A tryptophan on a loop of the thioredoxin domain-containing protein from the Chlorella clade marked the site for this 63-residue minibinder. Around it lay more loops, bearing aliphatic and acidic side chains, and a stretch of helix. All structures and outcomes here were computed, with nothing measured at the bench.

Target sequence: MLAACSRALVRQQRVAPALWQTARHYAAGGSKVVELQSDAEYQQALKDLTTSKGAAVIDFTAKWCGPCKMIAPIYEELAAELGDKVKFYKIDIDNEAVQQAVIENSVAAVPTFIGYQGPDRVTAFSGADKAMLKRMALELSGSLAKSK

Starting binder: SIIFNFQKFLIRVNMQKGKSVTVKKAKEELKKMIGKDYSEREVRRILRRVIKKYPQFKKLLKQ

This is the structural model for those sequences.
């Protein structure tokens, strides 16, 4: 029995940033937040919500945004807690590949959080308000139990 | 698209507390952000189109 498998596994776990960047959903460190990288992915996410009648939050964010950085840990925590009931997405407003999402949702500030129930935008707010974000996520998570 | 670039510019202006922008200043900032040198006439026209579509930006544009 050769130790080569153990060394190969450790070598693959030894992290270059490239492994982190090549994750299927660009999730970092086991994050349940899915970054939408294109308008096609955004449209597919909406289509999935329409089909499943599920709930989601989209965080419209920017890398230069201090308040966005402050609230991001809370968003990640909610995704870890409620990710089986609510989909948690994020969109970088500076990503030109997702410009349709930013335009359609009339994003005027960051962070902006928009809650979806199936095809419907049911709630939205802007600003790094932790209490409002938690309330939004919890309310959406309860709606998954009432599929009609 | 040009509407999207101007929307992003206005979001940046909006995130600065108490900030607004003149067309002249917007021209200079957009040149730095986008790398394209629009005339003041073009900047004014496009900003007005963006504000018509997104009225929440109206207060950001000054004389």
């Amino acid at each position: 029995m050769l130790a080569a498998c153990s060394r190969a596994l450790v070598r693959q776990q030894r992290v270059a940033p490239a492994l982190w960047q090549t994750a299927r959903h660009y999730a970092a460190g086991g994050s349940k937040v899915v970054e939408l990288q294109s308008d096609a992915e955004y449209q597919q996410a909406l289509k999935d919500l329409t089909t499943s009648k599920g709930a989601a939050v989209i965080d419209f964010t920017a890398k230069w945004c201090g308040p966005c950085k402050m609230i991001a840990p809370i968003y990640e925590e909610l995704a870890a807690e409620l990710g089986d009931k609510v989909k948690f997405y994020k969109i970088d407003i500076d990503n030109e590949a997702v410009q349709q999402a930013v335009i359609e949702n009339s994003v005027a500030a960051v962070p902006t959080f928009i809650g979806y129930q199936g095809p419907d935008r049911v709630t939205a707010f802007s600003g790094a308000d932790k209490a409002m974000l938690k309330r939004m996520a919890l309310e959406l998570s309860g709606s998954l139990a009432k599929s009609k | 698209s040009i509407i999207f670039n101007f929307q992003k510019f206005l979001i940046r202006v909006n995130m600065q507390k108490g900030k607004s922008v003149t067309v002249k200043k917007a021209k200079e900032e957009l040149k730095k952000m986008i790398g394209k040198d629009y005339s003041e006439r073009e900047v004014r026209r496009i900003l007005r189109r963006v504000i018509k579509k997104y009225p929440q930006f109206k207060k950001l544009l000054k004389q």

Below, residues numbered 64 and up belong to the target, and lower numbers to the binder. In the starting model, the binder's first helix lay along the site. F4 rested against the target's E96, Q99, V102 and I103, and I11 against I93 and the V107–A109 loop. R12 and M15 met the tryptophan, W64, with R12 also forming a salt bridge to D94. Q7 and N14 hydrogen-bonded to the target's backbone, and S1 to Q99. Further along the binder, Y54, Q56 and F57 formed a second patch around I103, S106 and A108.

A script chose the mutations, and each candidate was built on and compared with the best design so far, the baseline.

## Candidate 1: K53R

K53R likely made a tighter binder than the starting design, according to the prediction. The lysine, on the binder's third helix, had only grazed the target's I103, whereas arginine settled against it, perhaps thanks to its longer reach. Other contacts moved too: the binder's F4 left V102 and I103 for D94 and N95, S1 gained a hydrogen bond to E96, and Q7 lost its bond to V107. K53R was carried forward.

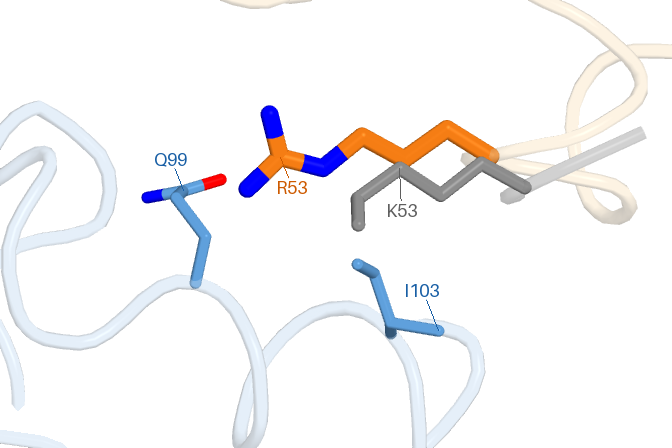
K53R near target Q99 and I103, with the old binder laid onto the new pose, the old side chain gray, the new one orange and target residues blue. Throughout, dashed lines are the polar contacts of just the one model drawn; the text follows the consensus of the predictions, so the two can differ.

## Candidate 2: F4Y/K17P

With F4Y/K17P, the binder was predicted to bind far less tightly. F4 had lain against the target's D94–E96 and Q99, while K17 sat in a loop with no lasting target contact. The variant could not be placed reliably. Either tyrosine's added hydroxyl or proline's constrained backbone could have been responsible, and both were dropped.

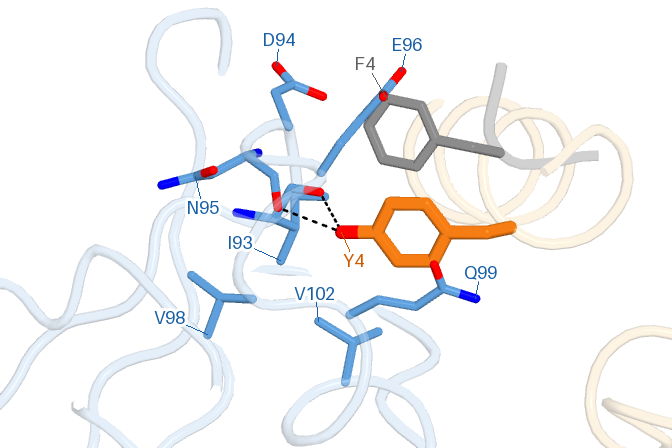
F4Y beside target I93–E96, Q99 and V102.

## Candidate 3: M15I/Q56V

In the M15I/Q56V variant, the predicted hold on the target was much weaker, and the baseline stood. M15 had touched the target's W64, A109 and V110, and Q56, on the fourth helix, had hydrogen-bonded to the V107 backbone. No dependable pose emerged. Isoleucine lacks methionine's reach and valine's side chain cannot hydrogen-bond, so either could have hurt.

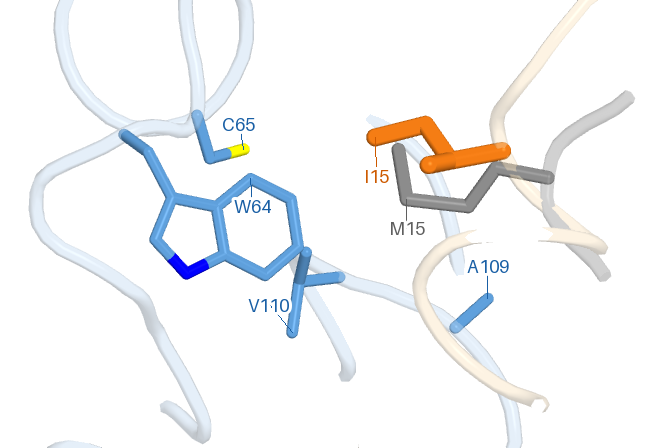
M15I beside target W64, C65, A109 and V110.

## Candidate 4: I11L

I11L likely tightened binding in the model. Leucine kept isoleucine's contacts with the target's W64, I93 and A108 and added A109. The two side chains are equal in size but branch at different carbons, so the gain may have come from a better fit to this nonpolar patch. I11L joined K53R in the baseline.

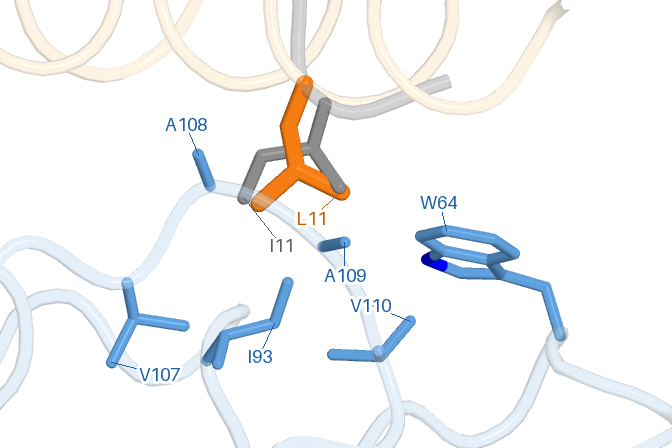
I11L among target W64, I93 and V107–V110.

## Candidate 5: F4Y

With F4Y alone, the modelled binder appeared to bind far less tightly. Phenylalanine had rested on the target's D94–E96 and Q99, and the tyrosine version found no convincing position. Perhaps the hydroxyl was hard to accommodate in this particular binder, though there were no reliable new contacts to confirm it. The baseline was unchanged.

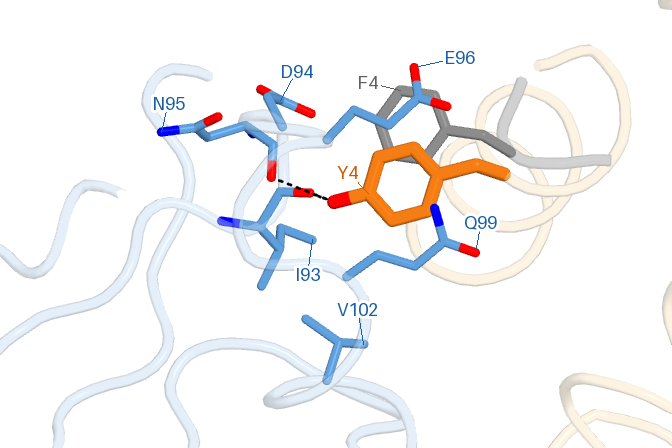
F4Y next to target I93–E96, Q99 and V102.

## Candidate 6: F4Y/Y54N

In the F4Y/Y54N variant, the computed hold was stronger, and both mutations were kept. The binder shifted on the target. Y4 hydrogen-bonded to the I93 backbone and lay against E96, Q99, V102 and I103. In the binder's loop, Y54 had engaged Q99 and I103, but the smaller N54 touched S106. The binder's I3 also reached I103 as R53 left it.

F4Y had just fared badly on the same baseline, so its effect depended on position 54. Removing that bulky ring may have allowed a pose in which Y4's hydroxyl had a partner. Y54N was never tested alone.

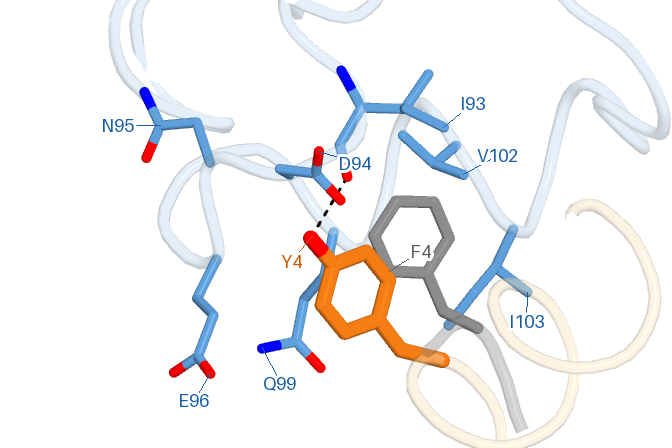
F4Y near target I93, E96, Q99, V102 and I103, with the old binder laid onto the new pose.

## Candidate 7: R53A

R53A was predicted to make a looser binder, so arginine stayed. Residue 53 now hydrogen-bonded to the target's S106 through its own backbone, and alanine preserved that bond. The contacts did not explain the loss.

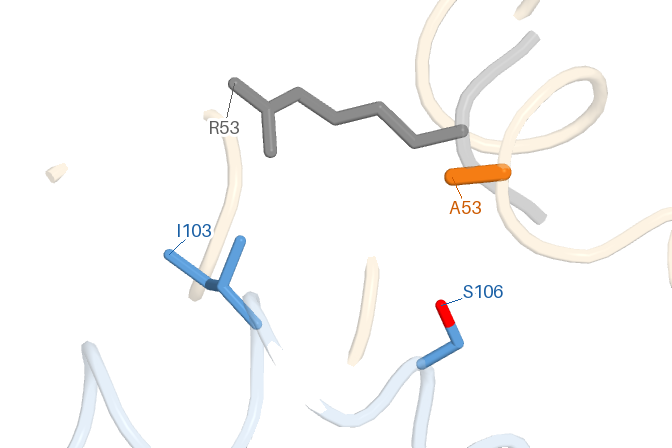
R53A beside target I103 and S106.

## Candidate 8: S1M/Q7L/L11F

With S1M/Q7L/L11F, predicted binding was far less tight, with no trustworthy pose. The mutations removed the S1 side chain that bonded to the target's Q99 and the Q7 amide that bonded to the backbone of V102 and V107. They also enlarged the side chain facing W64 and I93. The blame could not be apportioned, and none was kept.

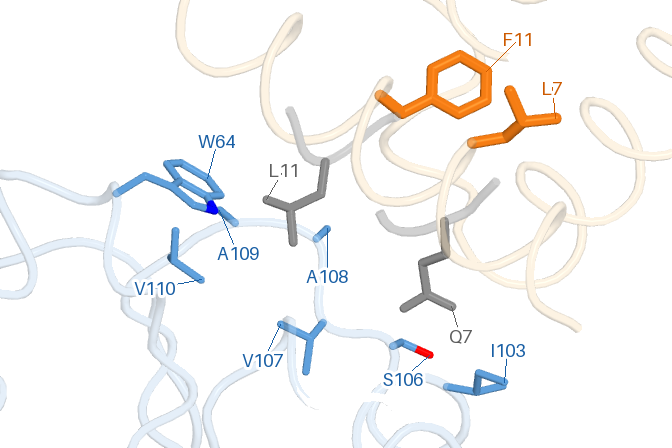
L11F and Q7L near target W64, I103 and S106–V110, with the variant laid onto the earlier pose.

## Candidate 9: I3E

In the I3E variant, the modelled hold was about the same. Isoleucine had leaned on the target's I103, while glutamate found no stable partner, and the binder's R53 lost its backbone bond to S106. Both contacts seemed dispensable, but without a gain the baseline kept I3.

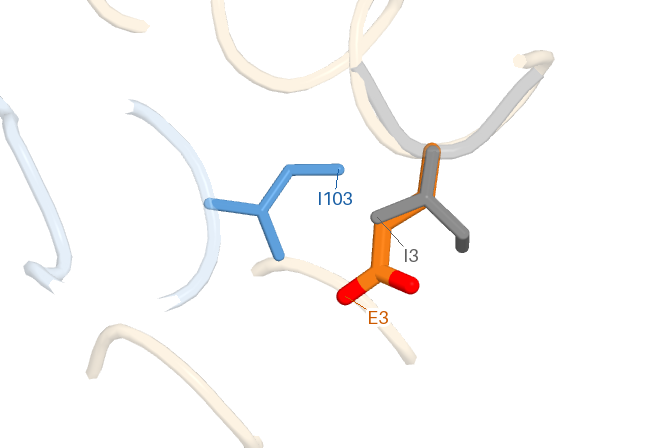
I3E beside target I103.

## Candidate 10: M33Q

M33Q likely left the binder neither tighter nor looser in the prediction, and was not adopted. Neither side chain at this second-helix position made sustained contact with the target. The salt bridge from the binder's R12 to D94 disappeared at no evident cost.

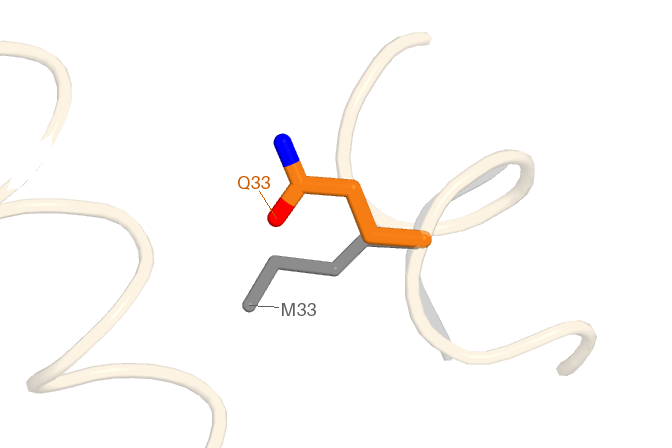
M33Q, with no target residue close enough to be drawn.

## Candidate 11: L11Q/R12K

With L11Q/R12K, the binder was expected to bind much less tightly. L11 had nestled among the target's W64, I93 and V107–A109, and R12 had spanned W64 and D94. The variant had no reliable placement and was discarded. A polar amide may have suited the greasy patch poorly, or lysine may have been a poor substitute for arginine's flat end against the tryptophan.

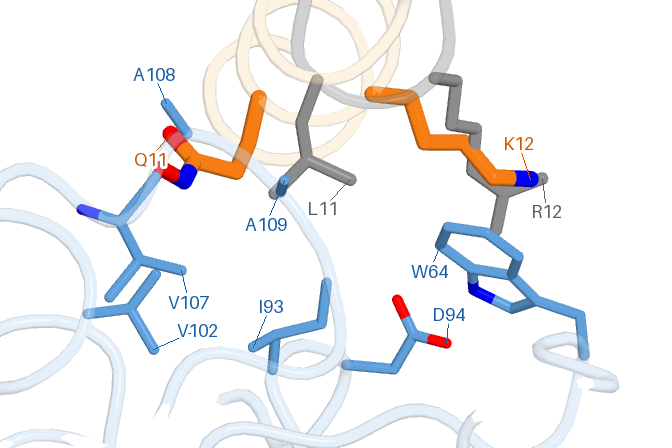
L11Q and R12K near target W64, I93, D94 and V107–A109.

## Candidate 12: L11F

In the L11F variant, the predicted hold was far weaker, so leucine remained. Its contacts with the target's W64, I93 and V107–A109 gave way to an uncertain pose. Phenylalanine is also hydrophobic, which suggested that the trouble was the size or rigidity of its ring.

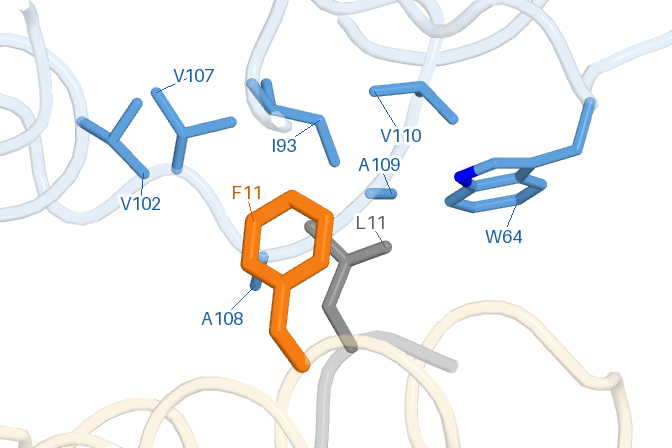
L11F among target W64, I93, V102 and V107–V110.

## Candidate 13: K8F

K8F made a much looser binder in the calculation and was set aside. K8, on the first helix, had formed a salt bridge with the target's D94, and with phenylalanine no credible complex emerged. Replacing a positive charge with a nonpolar ring beside an aspartate was the probable cause.

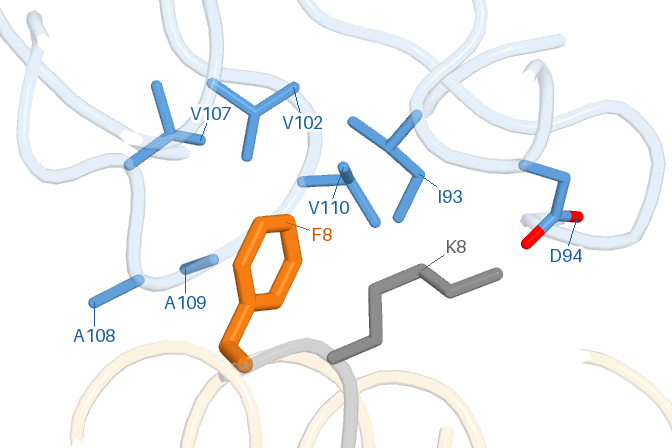
K8F with target I93, D94, V102 and V107–V110.

## Candidate 14: Y4A/K8L/R12L

With Y4A/K8L/R12L, the modelled binder appeared to bind far less tightly, and the baseline stood. Alanine removed Y4's ring and its bond to the target's I93 backbone, while the leucines removed the charges that had paired with D94. Any of these losses might explain why the binder could no longer be positioned with confidence.

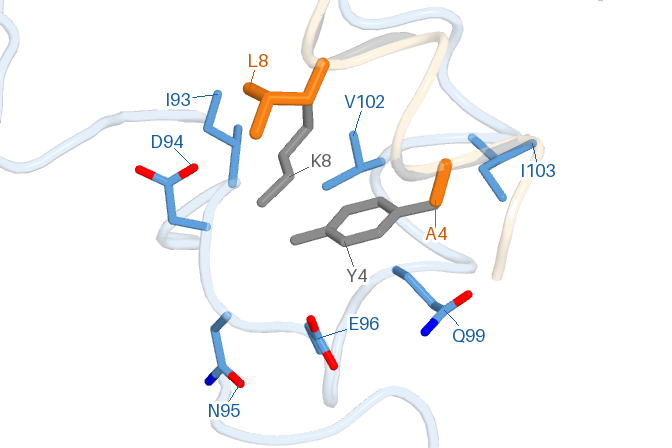
Y4A and K8L near target I93–E96, Q99, V102 and I103, with the variant laid onto the earlier pose.

## Candidate 15: I2A/K8R/L11I

In the I2A/K8R/L11I variant, the predicted hold was stronger, making it the new baseline. Position 2 had no regular target contact before or after. R8 maintained the salt bridge to D94, and I11 kept leucine's contacts while adding V110. The binder's Y4 gained a bond to the E96 backbone, and R53 lost its bond to S106.

Position 11 was thus back to its starting residue. Isoleucine may have suited the shifted pose, but the gain could equally have come from the other mutations.

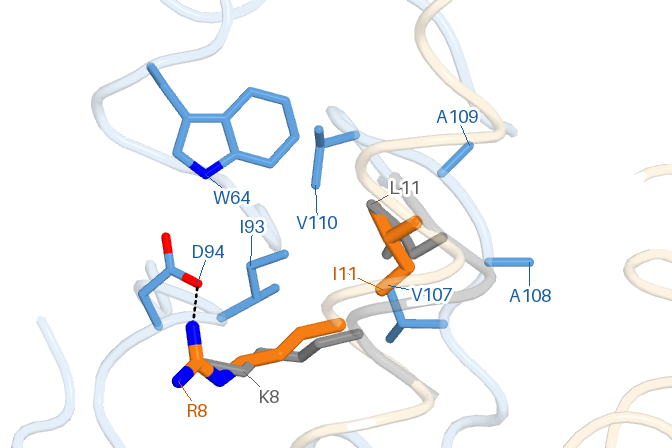
L11I and K8R near target W64, I93, D94 and V107–V110.

## Candidate 16: M15Q

M15Q likely made predicted binding neither tighter nor looser. Glutamine still touched the target's W64 and V110, lost methionine's contact with A109, and added a hydrogen bond to the V110 backbone. The polar bond may have offset the lost packing. M15 stayed.

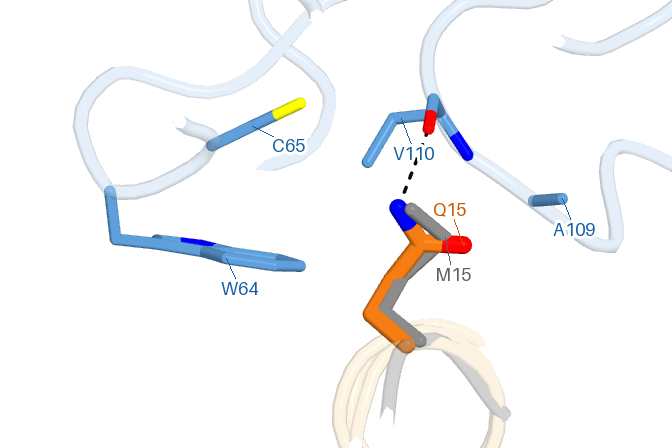
M15Q beside target W64, C65, A109 and V110.

## Candidate 17: I11K

With I11K, the binder was computed to bind far less tightly. Isoleucine had been surrounded by the target's W64, I93 and V107–V110, and the lysine variant yielded no well-defined pose. Burying a charge among those nonpolar residues was probably too costly, and I11 was retained.

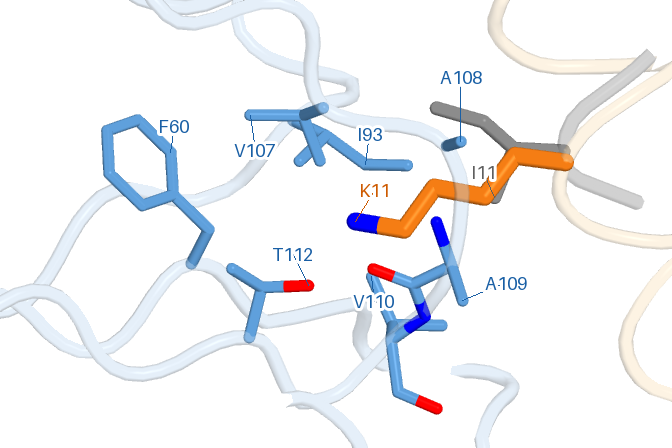
I11K near target F60, I93, V107–V110 and T112, with the variant laid onto the earlier pose.

## Candidate 18: F57L

In the F57L variant, the expected hold was essentially unchanged. Leucine sat against the target's A108 as phenylalanine had, suggesting that this fourth-helix contact did not require an aromatic ring. The baseline kept F57.

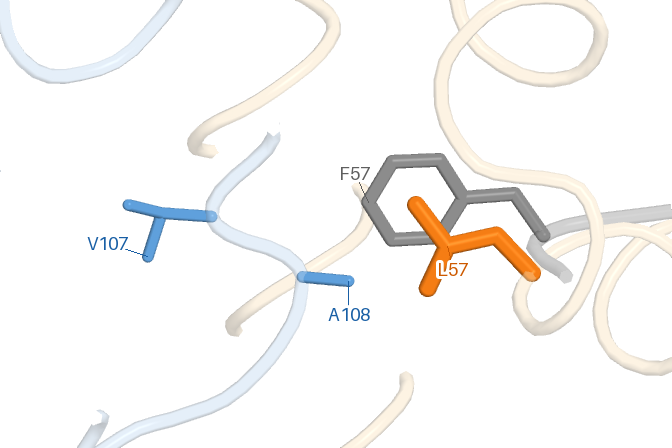
F57L beside target V107 and A108.

## Candidate 19: I3E/Q7L/M15E

I3E/Q7L/M15E likely made a far looser binder, with no reliable predicted pose, and was rejected. I3E had been tolerated on an earlier baseline, which cast suspicion on the others. Leucine could not replace Q7's bonds to the target's V102 and V107 backbone, and M15E put a charge where methionine had met W64, A109 and V110. Neither was tested alone.

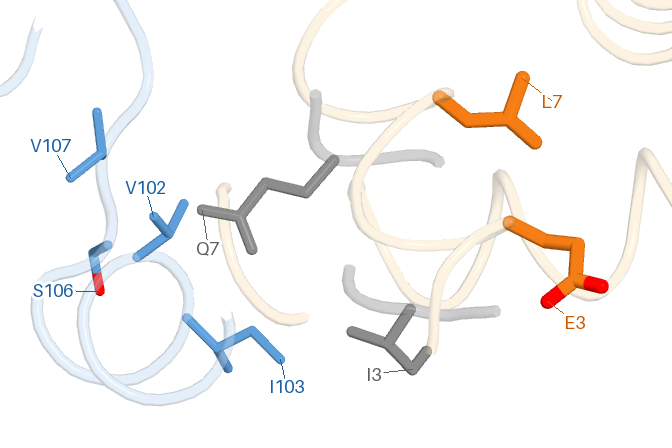
Q7L and I3E near target V102, I103, S106 and V107, with the variant laid onto the earlier pose.

## The final design

The best design was candidate 15, which differed from the start by I2A/F4Y/K8R/K53R/Y54N. Its predicted binding was far better than the starting binder's, and its interface was modelled with confidence.

Final binder: SAIYNFQRFLIRVNMQKGKSVTVKKAKEELKKMIGKDYSEREVRRILRRVIKRNPQFKKLLKQ

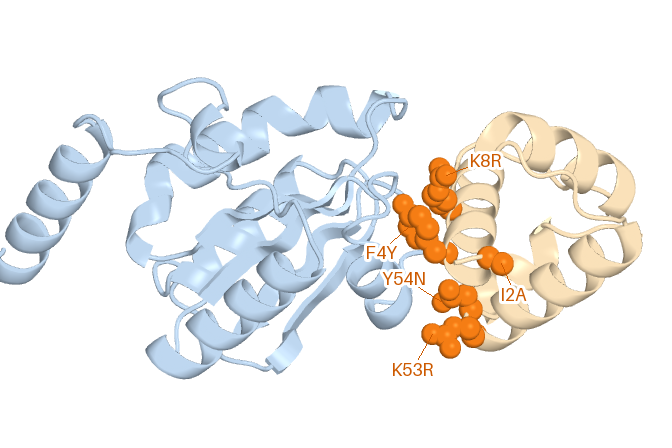
The whole final complex, with the target pale blue, the binder pale orange and side chains that differ from the start as orange spheres.

The predictions favored an interface carried by the binder's first helix. At its centre, position 11 needed a medium-sized aliphatic side chain, isoleucine or leucine, against the target's W64, I93 and V107–V110 loop. Position 15 accepted methionine or glutamine, both long and flexible, beside W64. Position 8 did well with a positive charge facing D94, and the best design paired R12 with that aspartate too.

Hydrogen bonds to the target's backbone surrounded this core, from the binder's Y4 to the I93–E96 loop, Q7 to V102 and V107, and N14 to A108. Tyrosine at 4 was favored only together with asparagine at 54, and arginine at 53 outperformed lysine and alanine. Binder positions 3, 33 and 57 tolerated the substitutions tried.

The clearest things to avoid were an aromatic ring or a charge at 11, a nonpolar ring at 8, and tyrosine at both 4 and 54. Every candidate that replaced Q7 or R12 also fared badly, though always with other mutations present, so the predictions more tentatively favored keeping both.